Designing an antibody Fv against Brother of CDO

Target, a fibronectin type-III domain of human Brother of CDO: APDRPTISTASETSVYVTWIPRGNGGFPIQSFRVEYKKLKKVGDWILATSAIPPSRLSVEITGLEKGTSYKFRVRALNMLGESEPSAPSRPYVVSG

Starting Fv, numbered sequentially along each chain: VH: QVQLQQSGPRLVRPSQTLSLTCAISGDSITNKYAEWSWIRQSPSRGLEWLGRTDVYSRTSNEYAVSVKSRITVNPDTSRNQFTLQLNSVTPEDTALYYCARGLNDDDGNYFDYWGQGTLVTVSS VL: QSALTQPASVSGSPGQSITISCTGTSSDFGAYNLVTWYQQHPDKAPKVLLYYDDQRASGVSSRFSGSKSGNTASLTISGLQAEDQADYHCSSLLPNNQDVFGGGTKLTVL

In silico complex, binder last:
Amino acid sequence: APDRPTISTASETSVYVTWIPRGNGGFPIQSFRVEYKKLKKVGDWILATSAIPPSRLSVEITGLEKGTSYKFRVRALNMLGESEPSAPSRPYVVSG
Amino acid sequence: QVQLQQSGPRLVRPSQTLSLTCAISGDSITNKYAEWSWIRQSPSRGLEWLGRTDVYSRTSNEYAVSVKSRITVNPDTSRNQFTLQLNSVTPEDTALYYCARGLNDDDGNYFDYWGQGTLVTVSS
Amino acid sequence: QSALTQPASVSGSPGQSITISCTGTSSDFGAYNLVTWYQQHPDKAPKVLLYYDDQRASGVSSRFSGSKSGNTASLTISGLQAEDQADYHCSSLLPNNQDVFGGGTKLTVL
């Protein structure tokens, strides 16, 4: 699993998510996947972006609601499947 | 049951280094949902967060702006403990010092377990 | 002073409801920050009551509730009981990853 991602400002409806891979579990990482969750809501994590190349460790996640609070997590995928998710990011309010 | 047990000297002279240790039982310092903090409390300033370490993520420590130039938080994974070092203390550093686990899991984000507190006096 | 302002003290009688405020010193605090509330009895460490403005921590009585309007978060204690006499602290994790606490409010149950 990657380390806990960090979140930074991008726009009123988007954020940058940045992470560090921990290792490959014995096989090369093929891609990354980013999921998010709205705070104060019962529900599962939502897939935001998949098939992120292994050379990329940051992505802009768009389509978020201004003023809403989120957590993000990252998974690595290799030939055996997907990793356990990272620890969730700290809560972040999407700002404008 | 998670417990945080503090130890360290209760009297420190001005200009010296304040050093405290927090030993963790019932959890691992490498818990991916935990960030480990030091927090102090005084009558004049109330509760004041000082800094944290996130051992699982191996990210840089975070320190309060007010003490950033003087503080170090050091994890020791082999002993399942973490320490506070606060350099160049003055009497204004006199306070009740707590260590605390900051929980950050899927659902919550808050300090859920605290040590017993150590009253440290900085005086000649 | 602190980035969060609380009244120094409040009081109430058993059975009443009381509200403790926590106001951000920056004008946009309420729009961008989440508030956590802690209860602290004498000689004890703080204990979490609410997080994310209004979410009750596990095992916390429904007599404790939270809200946020504008730049002010509020902790309300209904059906006030003698054991509610304690200090109450608000806190927030700011976008720059600084944790901040309010100055604390001493609640007296008369």
């Amino acid at each position: 699993a990657p380390d806990r991602p960090t979140i930074s400002t991008a726009s009123e409806t988007s954020v940058y998510v940045t992470w560090i891979p921990r290792g490959n579990g014995g096989f090369p990482i093929q891609s990354f996947r980013v999921e998010y969750k709205k705070l104060k809501k019962v529900g599962d994590w939502i897939l935001a972006t998949s098939a992120i190349p292994p050379s990329r460790l940051s992505v802009e996640i768009t389509g978020l609601e201004k003023g809403t609070s989120y957590k993000f997590r990252v998974r690595a995928l290799n030939m055996l499947g997907e990793s356990e998710p990272s620890a969730p990011s700290r809560p972040y309010v999407v700002s404008g | 049951q998670v417990q945080l047990q503090q130890s360290g000297p209760r009297l420190v002279r001005p200009s010296q280094t304040l050093s405290l240790t927090c030993a963790i039982s019932g959890d691992s310092i490498t818990n991916k949902y935990a960030e480990w903090s030091w927090i102090r409390q005084s009558p004049s300033r109330g509760l004041e967060w000082l800094g944290r370490t996130d051992v699982y993520s191996r990210t840089s420590n975070e320190y309060a702006v007010s003490v950033k130039s003087r503080i170090t938080v050091n994890p020791d994974t082999s002993r399942n403990q973490f320490t506070l070092q606060l350099n160049s203390v003055t009497p204004e550093d006199t306070a009740l010092y707590y260590c605390a686990r900051g929980l950050n899991d899927d659902d919550g984000n808050y300090f859920d377990y605290w040590g017993q507190g150590t009253l440290v006096t900085v005086s000649s | 002073q602190s980035a969060l302002t609380q009244p120094a003290s409040v009081s109430g009688s058993p059975g009443q409801s009381i509200t403790i405020s926590c106001t951000g010193t920056s004008s946009d605090f309420g729009a961008y920050n989440l508030v956590t509330w802690y209860q602290q009895h004498p000689d004890k460490a703080p204990k979490v009551l609410l997080y994310y403005d209004d979410q009750r921590a596990s095992g916390v009585s429904s007599r404790f509730s939270g809200s946020k309007s504008g730049n002010t978060a509020s902790l309300t204690i209904s059906g006030l009981q003698a054991e509610d006499q304690a200090d109450y602290h608000c806190s927030s994790l700011l976008p720059n990853n600084q944790d901040v606490f309010g100055g604390g409010t001493k609640l007296t149950v008369l």

All structures and binding outcomes here are computed predictions, not measurements.

Trial 1. VH N104, in CDR-H3, hydrogen-bonds to target K71 and the backbone of P88 and S89. Tighter or looser binding after N to D at position 104? Result: Neither, really, by prediction, so the starting design remains the current lead. D104 forms salt bridges with target R4 and K71 but gives up the backbone bonds, probably an even trade.

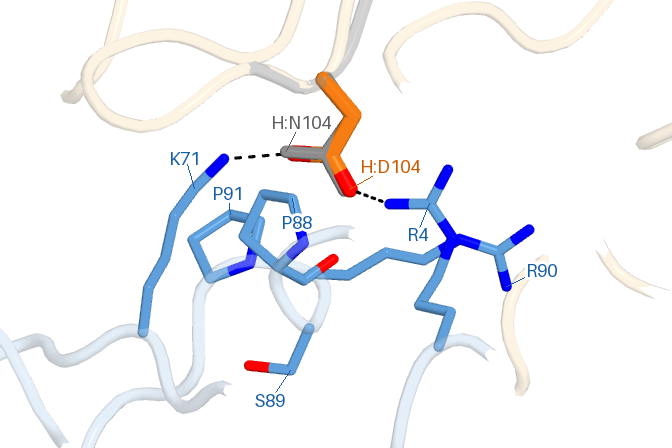
VH N to D at position 104 near target R4, K71 and R90, with the old side chain gray, the new one orange and target residues blue. The close-ups each come from a single predicted structure, whose polar contacts are dashed; a bond that most other predictions lack is treated as absent in the text.

Trial 2. VH G108, in CDR-H3, bonds to target K71 through its backbone. If the variant with G to R at position 108 were made, would it lose grip? Result: No, its predicted grip tightens, and it becomes the current lead. R108 makes only the same backbone bond, so the benefit may be indirect: elsewhere, VL D54 gains a salt bridge with target K40.

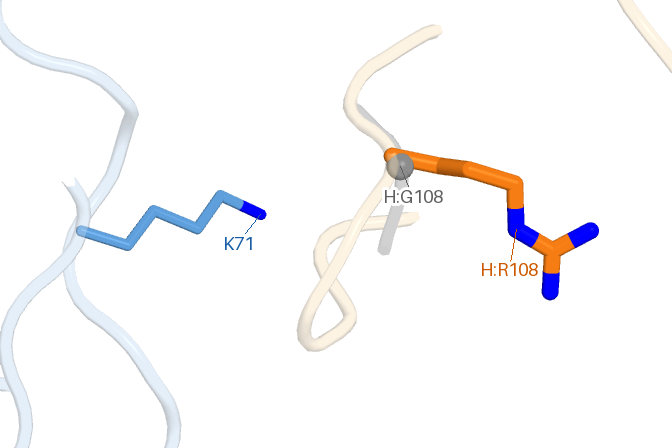
VH G to R at position 108, beside target K71.

Trial 3. VH E35, in CDR-H1, forms salt bridges with target R4 and R90. Would you expect E to D at position 35 to loosen the hold? Result: No, the modelled hold is about the same, and the current lead stays. The shorter acid reaches only R90, which suggests that its bridge to R4 is dispensable.

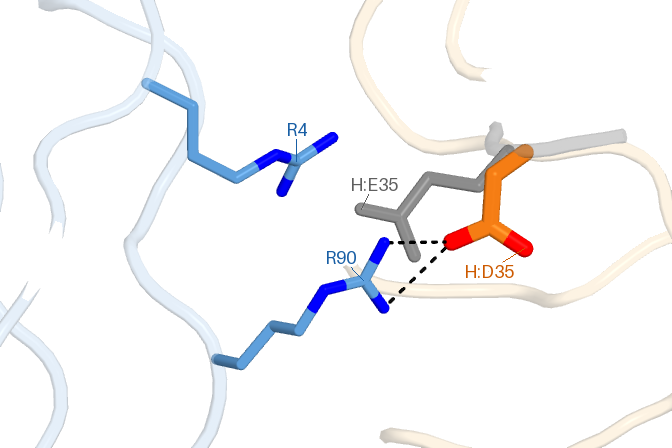
VH E to D at position 35, with target R4 and R90.

Trial 4. VH E35 pairs with target R4 and R90, while VH N104 and N109 both hydrogen-bond to target K71. Can a VH variant with E to W at position 35, N to E at 104 and N to D at 109 out-bind the current lead? Result: No, it is predicted to fall short. E104 takes over both arginine bridges and D109 pairs with K71, while W35 simply rests against R90. The new charge pairs apparently do not repay the polar contacts lost.

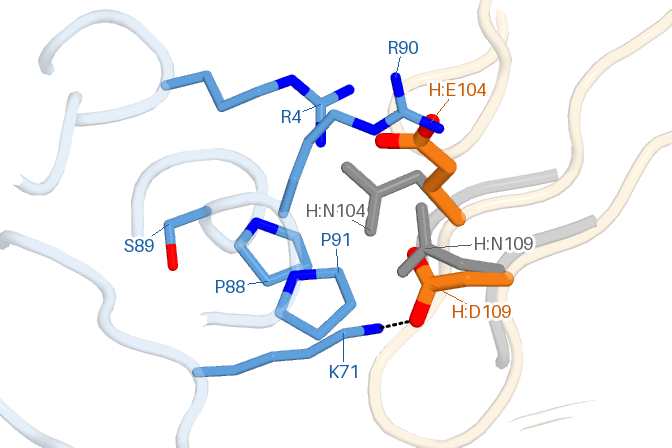
VH N to E at position 104 and N to D at 109, near target R4, K71 and R90.

Trial 5. VH N109 contacts target K71 and P91, VH T59 grazes target D3 and R4, and VH S60 and VL D99 have no lasting contact. Does it hurt to combine VH T to I at position 59, S to T at 60 and N to Y at 109 with VL D to Y at 99? Result: Yes, predicted binding suffers greatly. Y109 still touches P91 but loses the K71 bond, and the Fv shifts on the target. The ring may be too bulky here, though its effect is not isolated.

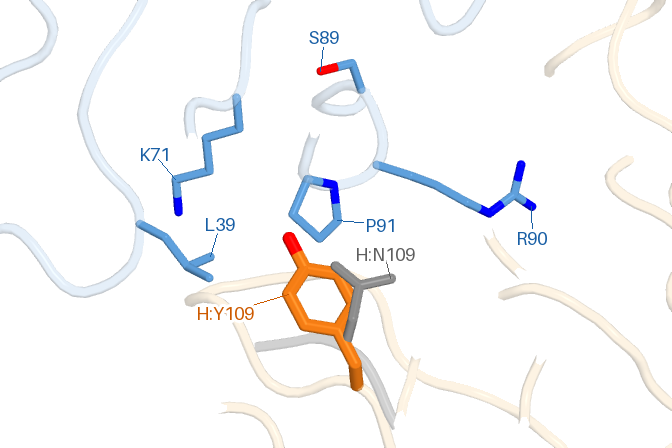
VH N to Y at position 109, near target K71 and P91.

Trial 6. VH S57 bonds to the backbone of target R4, and VH D107 pairs with target K37. VL Y52 lies against target L39, K40 and P91, and VL D54 pairs with K40. Tighter or looser after VH S to K at position 57 and D to W at 107, plus VL Y to D at 52 and D to W at 54? Result: Much looser, as modelled. K57 finds target T6, but both salt bridges vanish and D52 only skims K40. Leaving the target's lysines without these partners probably contributes.

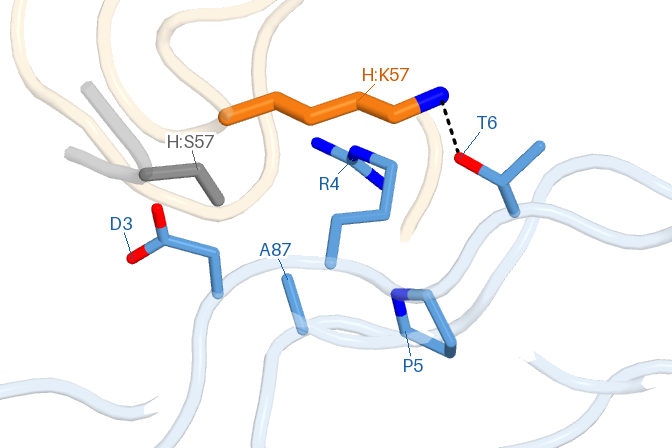
VH S to K at position 57, near target D3, R4 and T6.

Trial 7. VH E35 bridges target R4 and R90, while VL P95 and D99, in CDR-L3, make no stable contact. With VH E to D at position 35, plus VL P to R at 95 and D to Y at 99, would the Fv lose grip? Result: No, its computed grip tightens, and all three substitutions enter the current lead. R95 hydrogen-bonds to target T9, Y92 and S95. Its long polar side chain is the likeliest contributor, since D35 alone was neutral and Y99 does not engage the target, but the VL substitutions are not tested separately.

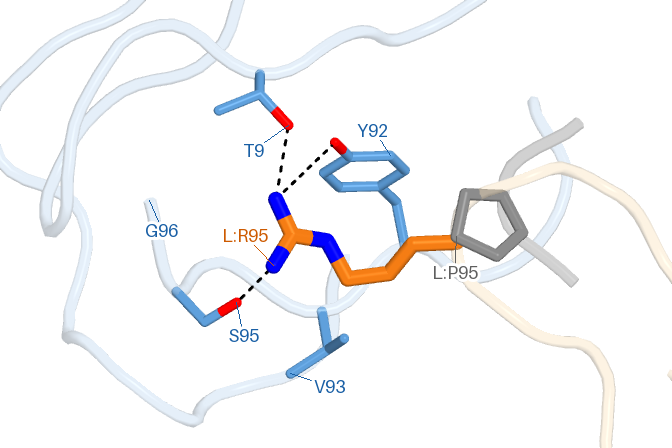
VL P to R at position 95, with target T9, Y92, V93 and S95.

Trial 8. VH K32 contacts target P85 and A87, VH Y56 target R22 and A87, VH D107 target K37, and VL Y52 target L39, K40 and K71. Would you expect VH K to H at position 32, Y to K at 56 and D to E at 107, plus VL Y to E at 52, to loosen the hold? Result: Yes, the predicted hold loosens. H32 keeps P85 and A87, but K56 retains none of the ring's packing, and E107 and E52 hardly reach the lysines. Complementary charge seems insufficient without the proper shape.

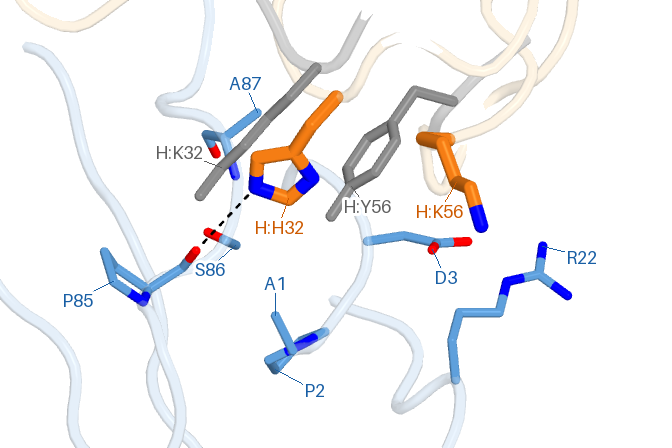
VH K to H at position 32 and Y to K at 56, near target R22, P85 and A87.

Trial 9. VL Y32 rests on target G67, V93 and S95, VL D54 pairs with target K40, and VH S60 has no regular partner. Can VH S to R at position 60, with VL Y to D at 32 and D to N at 54, beat the current lead? Result: No, it falls far short in the prediction. D32 keeps only G67, and neither N54 nor R60 engages the target. Lost aromatic packing and the missing K40 bridge are both plausible causes.

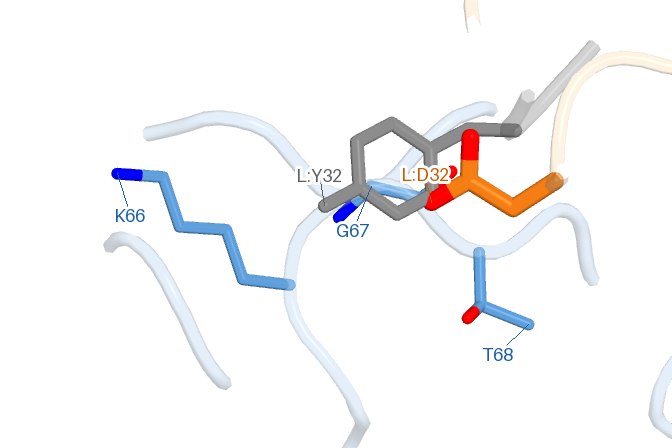
VL Y to D at position 32 near target K66, G67 and T68, with the old binder laid onto the new pose.

Trial 10. VH A34, in CDR-H1, only brushes target R4. Does A to V at position 34 hurt binding? Result: No, computed binding is essentially unchanged, and the current lead keeps alanine. Valine is just as marginal a contact, so its extra carbons seem to find little to do.

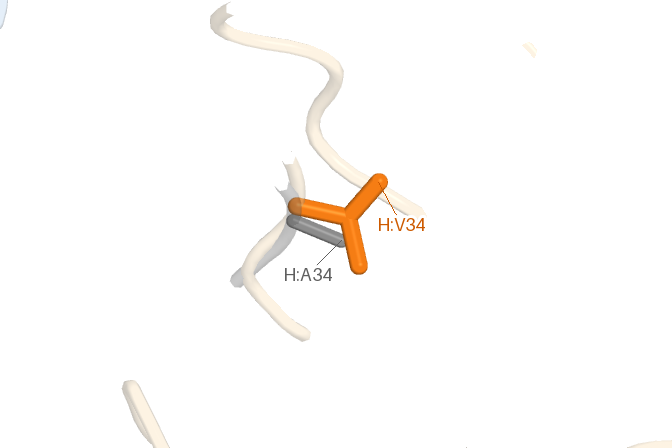
VH A to V at position 34.

Trial 11. VH N104 hydrogen-bonds to target K71 and the backbone of P88 and S89. Tighter or looser after N to Y at position 104? Result: Far looser, by prediction. The ring lies along target P88 to P91 and keeps the S89 bond, but the other two go, as does the bond from VH R108 to K71. Since aspartate was tolerated, this site probably needs a small polar group that engages K71.

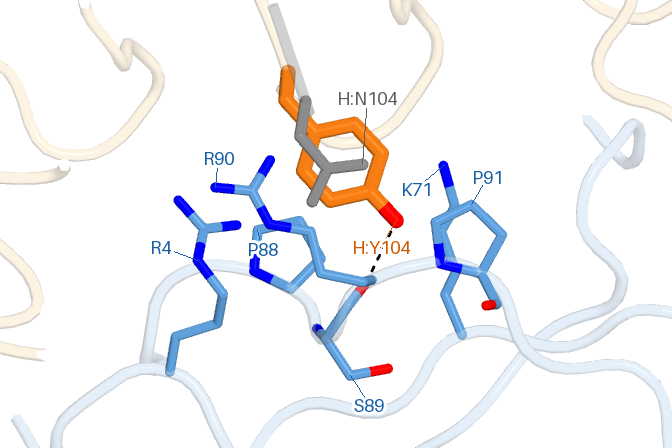
VH N to Y at position 104, with target K71 and P88 to P91.

Trial 12. VL L93, in CDR-L3, sits against target R90. If the variant with L to W at position 93 were made, would it lose grip? Result: Yes, its modelled grip loosens. W93 still touches R90, but that arginine loses its bridges to VH D35 and D54 while gaining one to VH E62. The larger ring likely disturbs a favorable arrangement of charges.

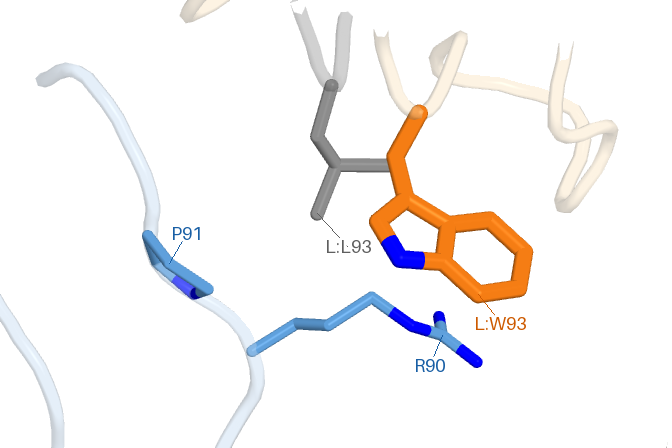
VL L to W at position 93, beside target R90 and P91.

Trial 13. VH K32 contacts target R4, P85 and A87, VH D35 target R90, VH S57 target R4, and VL Y32 target G67, V93 and S95. Would you expect VH K to R at position 32, D to E at 35 and S to R at 57, plus VL Y to N at 32, to loosen the hold? Result: Yes, it is predicted to loosen. R32 preserves its contacts and E35 adds an R4 bridge. The cost more likely lies with R57, which leaves R4 for target I20, or N32, which trades its packing for a bond to target T68.

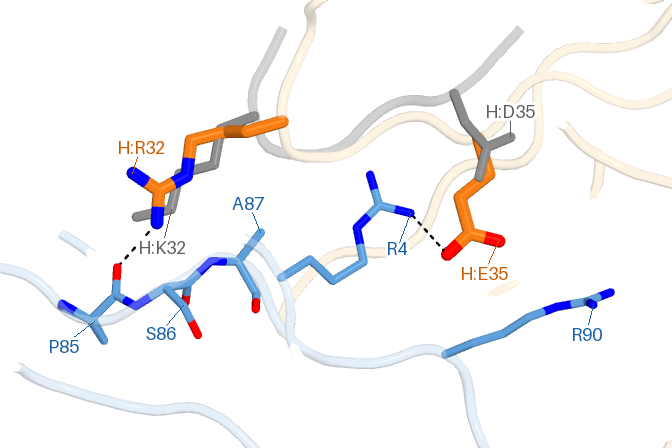
VH K to R at position 32 and D to E at 35, near target R4, P85, A87 and R90.

Trial 14. VH Y56, in CDR-H2, leans on target R22 and A87, VL N33 grazes target V93, and VH S60 and G102 lack lasting contacts. Can VH Y to F at position 56, S to T at 60 and G to V at 102, with VL N to E at 33, out-bind the current lead? Result: Yes, as computed, and all four are carried forward. F56 keeps A87 and forms a backbone-to-backbone bond with target R4, while T60 and V102 stay out of contact. E33 settles against V93, and neighboring VL L34 regains target P91 and V93. Closer packing may explain the gain, but no single substitution can be credited.

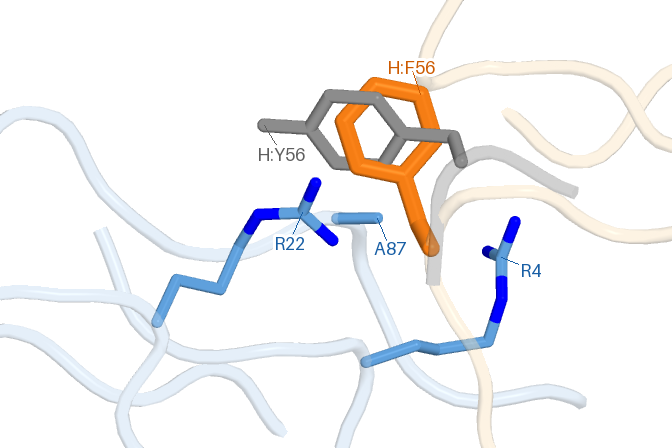
VH Y to F at position 56, with target R4, R22 and A87.

Trial 15. VL R95 bonds to target T9, V93 and S95, VL Q55 touches target K40, and VH A34 skims target R4. Does VH A to V at position 34, with VL Q to K at 55 and R to P at 95, hurt binding? Result: Yes, predicted binding weakens. Proline cannot supply arginine's hydrogen bonds, and K55 nearly loses K40, perhaps through repulsion. V34 was neutral earlier, which points toward the VL substitutions.

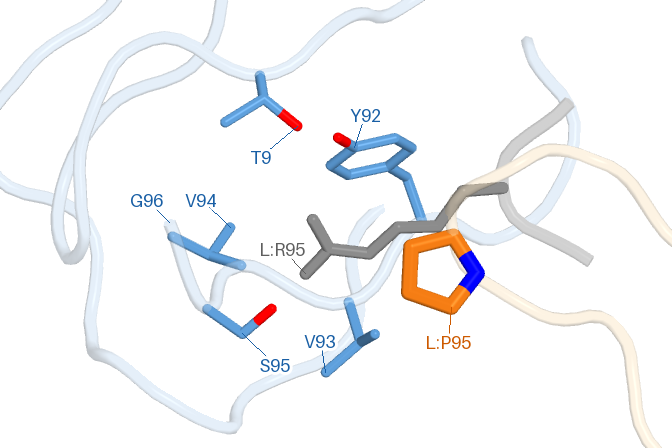
VL R to P at position 95, near target T9, Y92, V93 and S95.

Trial 16. In VL, G30 has no stable contact, L34 covers target P91 and V93, D54 pairs with target K40, and R95 reaches target T9, Y92, V93 and S95. Tighter or looser after G to N at position 30, L to Y at 34, D to S at 54 and R to K at 95? Result: Much looser, the prediction says. Y34 swaps V93 for target L39, N30 and S54 find no partner, and K95 bonds only to S95. Lysine seems a poor stand-in for arginine's branched tip, and the lost K40 bridge may add to the damage.

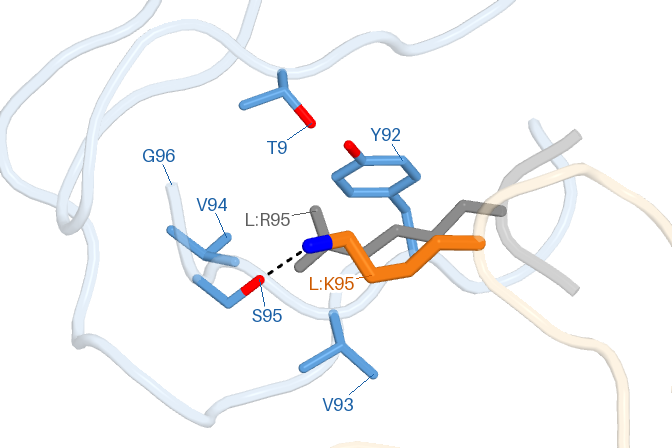
VL R to K at position 95, near target T9, Y92, V93 and S95.

Trial 17. In VH, D35 pairs with target R90, F56 contacts target R4 and A87, R58 pairs with target D3, and T59 brushes target T6. With D to S at position 35, F to L at 56, R to N at 58 and T to N at 59, would the Fv lose grip? Result: Yes, its computed grip loosens sharply. Both salt bridges disappear, though N58 still touches target I20, and L56 makes only glancing contact. Removing two charges and a ring together probably costs too much.

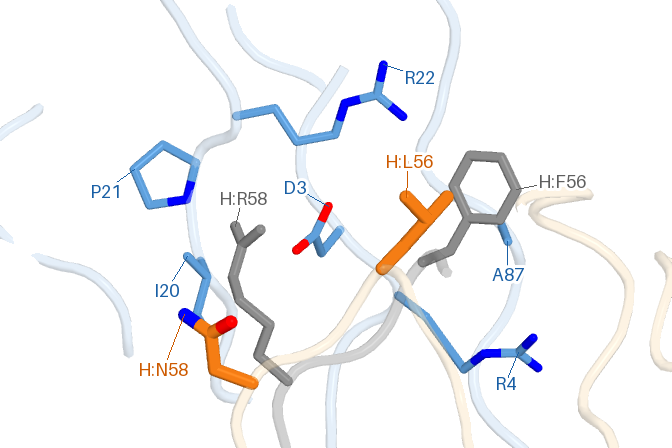
VH R to N at position 58 and F to L at 56, near target D3, I20, R22 and A87.

Trial 18. VH D54 bridges target R4 and R90, VH S57 grazes target D3, VH D106 contacts target K37 and W45, and VL N97 touches R90. Would you expect VH D to W at position 54, S to Y at 57 and D to E at 106, plus VL N to Y at 97, to loosen the hold? Result: Yes, the modelled hold loosens greatly. Y57 gains target R22 and G23, E106 pairs with target R73 and Y97 stays on R90. However, W54 cannot form salt bridges and VH F56 loses its contacts, which likely outweighs those gains.

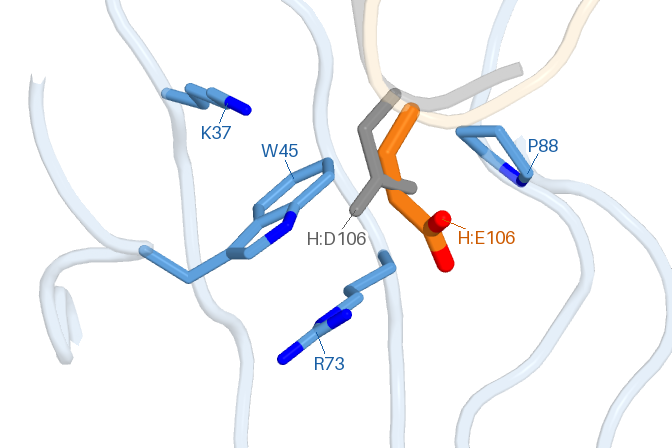
VH D to E at position 106, with target K37, W45 and R73.

The best design overall comes from trial 14 and is predicted to bind far better than the start. It carries VH D35, F56, T60, V102 and R108, with VL E33, R95 and Y99.

Final sequence: VH: QVQLQQSGPRLVRPSQTLSLTCAISGDSITNKYADWSWIRQSPSRGLEWLGRTDVFSRTTNEYAVSVKSRITVNPDTSRNQFTLQLNSVTPEDTALYYCARVLNDDDRNYFDYWGQGTLVTVSS VL: QSALTQPASVSGSPGQSITISCTGTSSDFGAYELVTWYQQHPDKAPKVLLYYDDQRASGVSSRFSGSKSGNTASLTISGLQAEDQADYHCSSLLRNNQYVFGGGTKLTVL

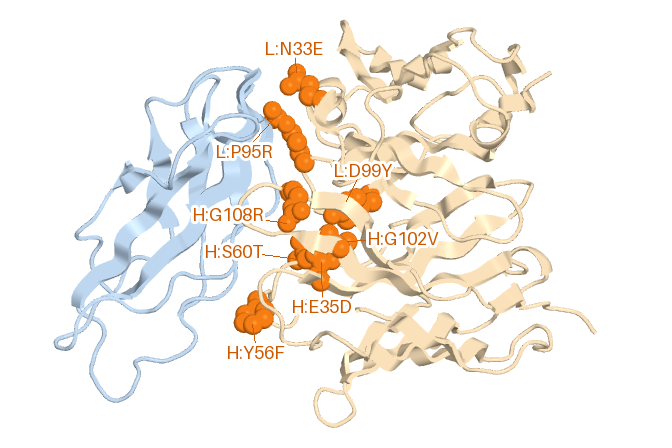
The final complex, with the target pale blue, the binder pale orange and side chains that differ from the start as orange spheres.

The predictions favor a binder that meets this basic surface with well-placed acids: VH D35 and D54 at target R90 and R4, VH D107 at target K37, and VL D54 at target K40. Every variant replacing VL D54 fares far worse, though always alongside other substitutions. They also favor a small polar residue at VH 104 for target K71, and arginines at VH 58 for target D3 and at VL 95 for the patch around target T9 and Y92. Packing appears best served by rings at VH 56, VL 32 and VL 52, and by leucines at VL 34 and 93 near target P91.

The clearest things to avoid, each tested alone, are tyrosine at VH 104 and tryptophan at VL 93. Grouped substitutions also argue, less firmly, against large residues at VH 57 and against trading contact tyrosines for acids. In these models, a new salt bridge seldom pays if it displaces existing hydrogen bonds or packing.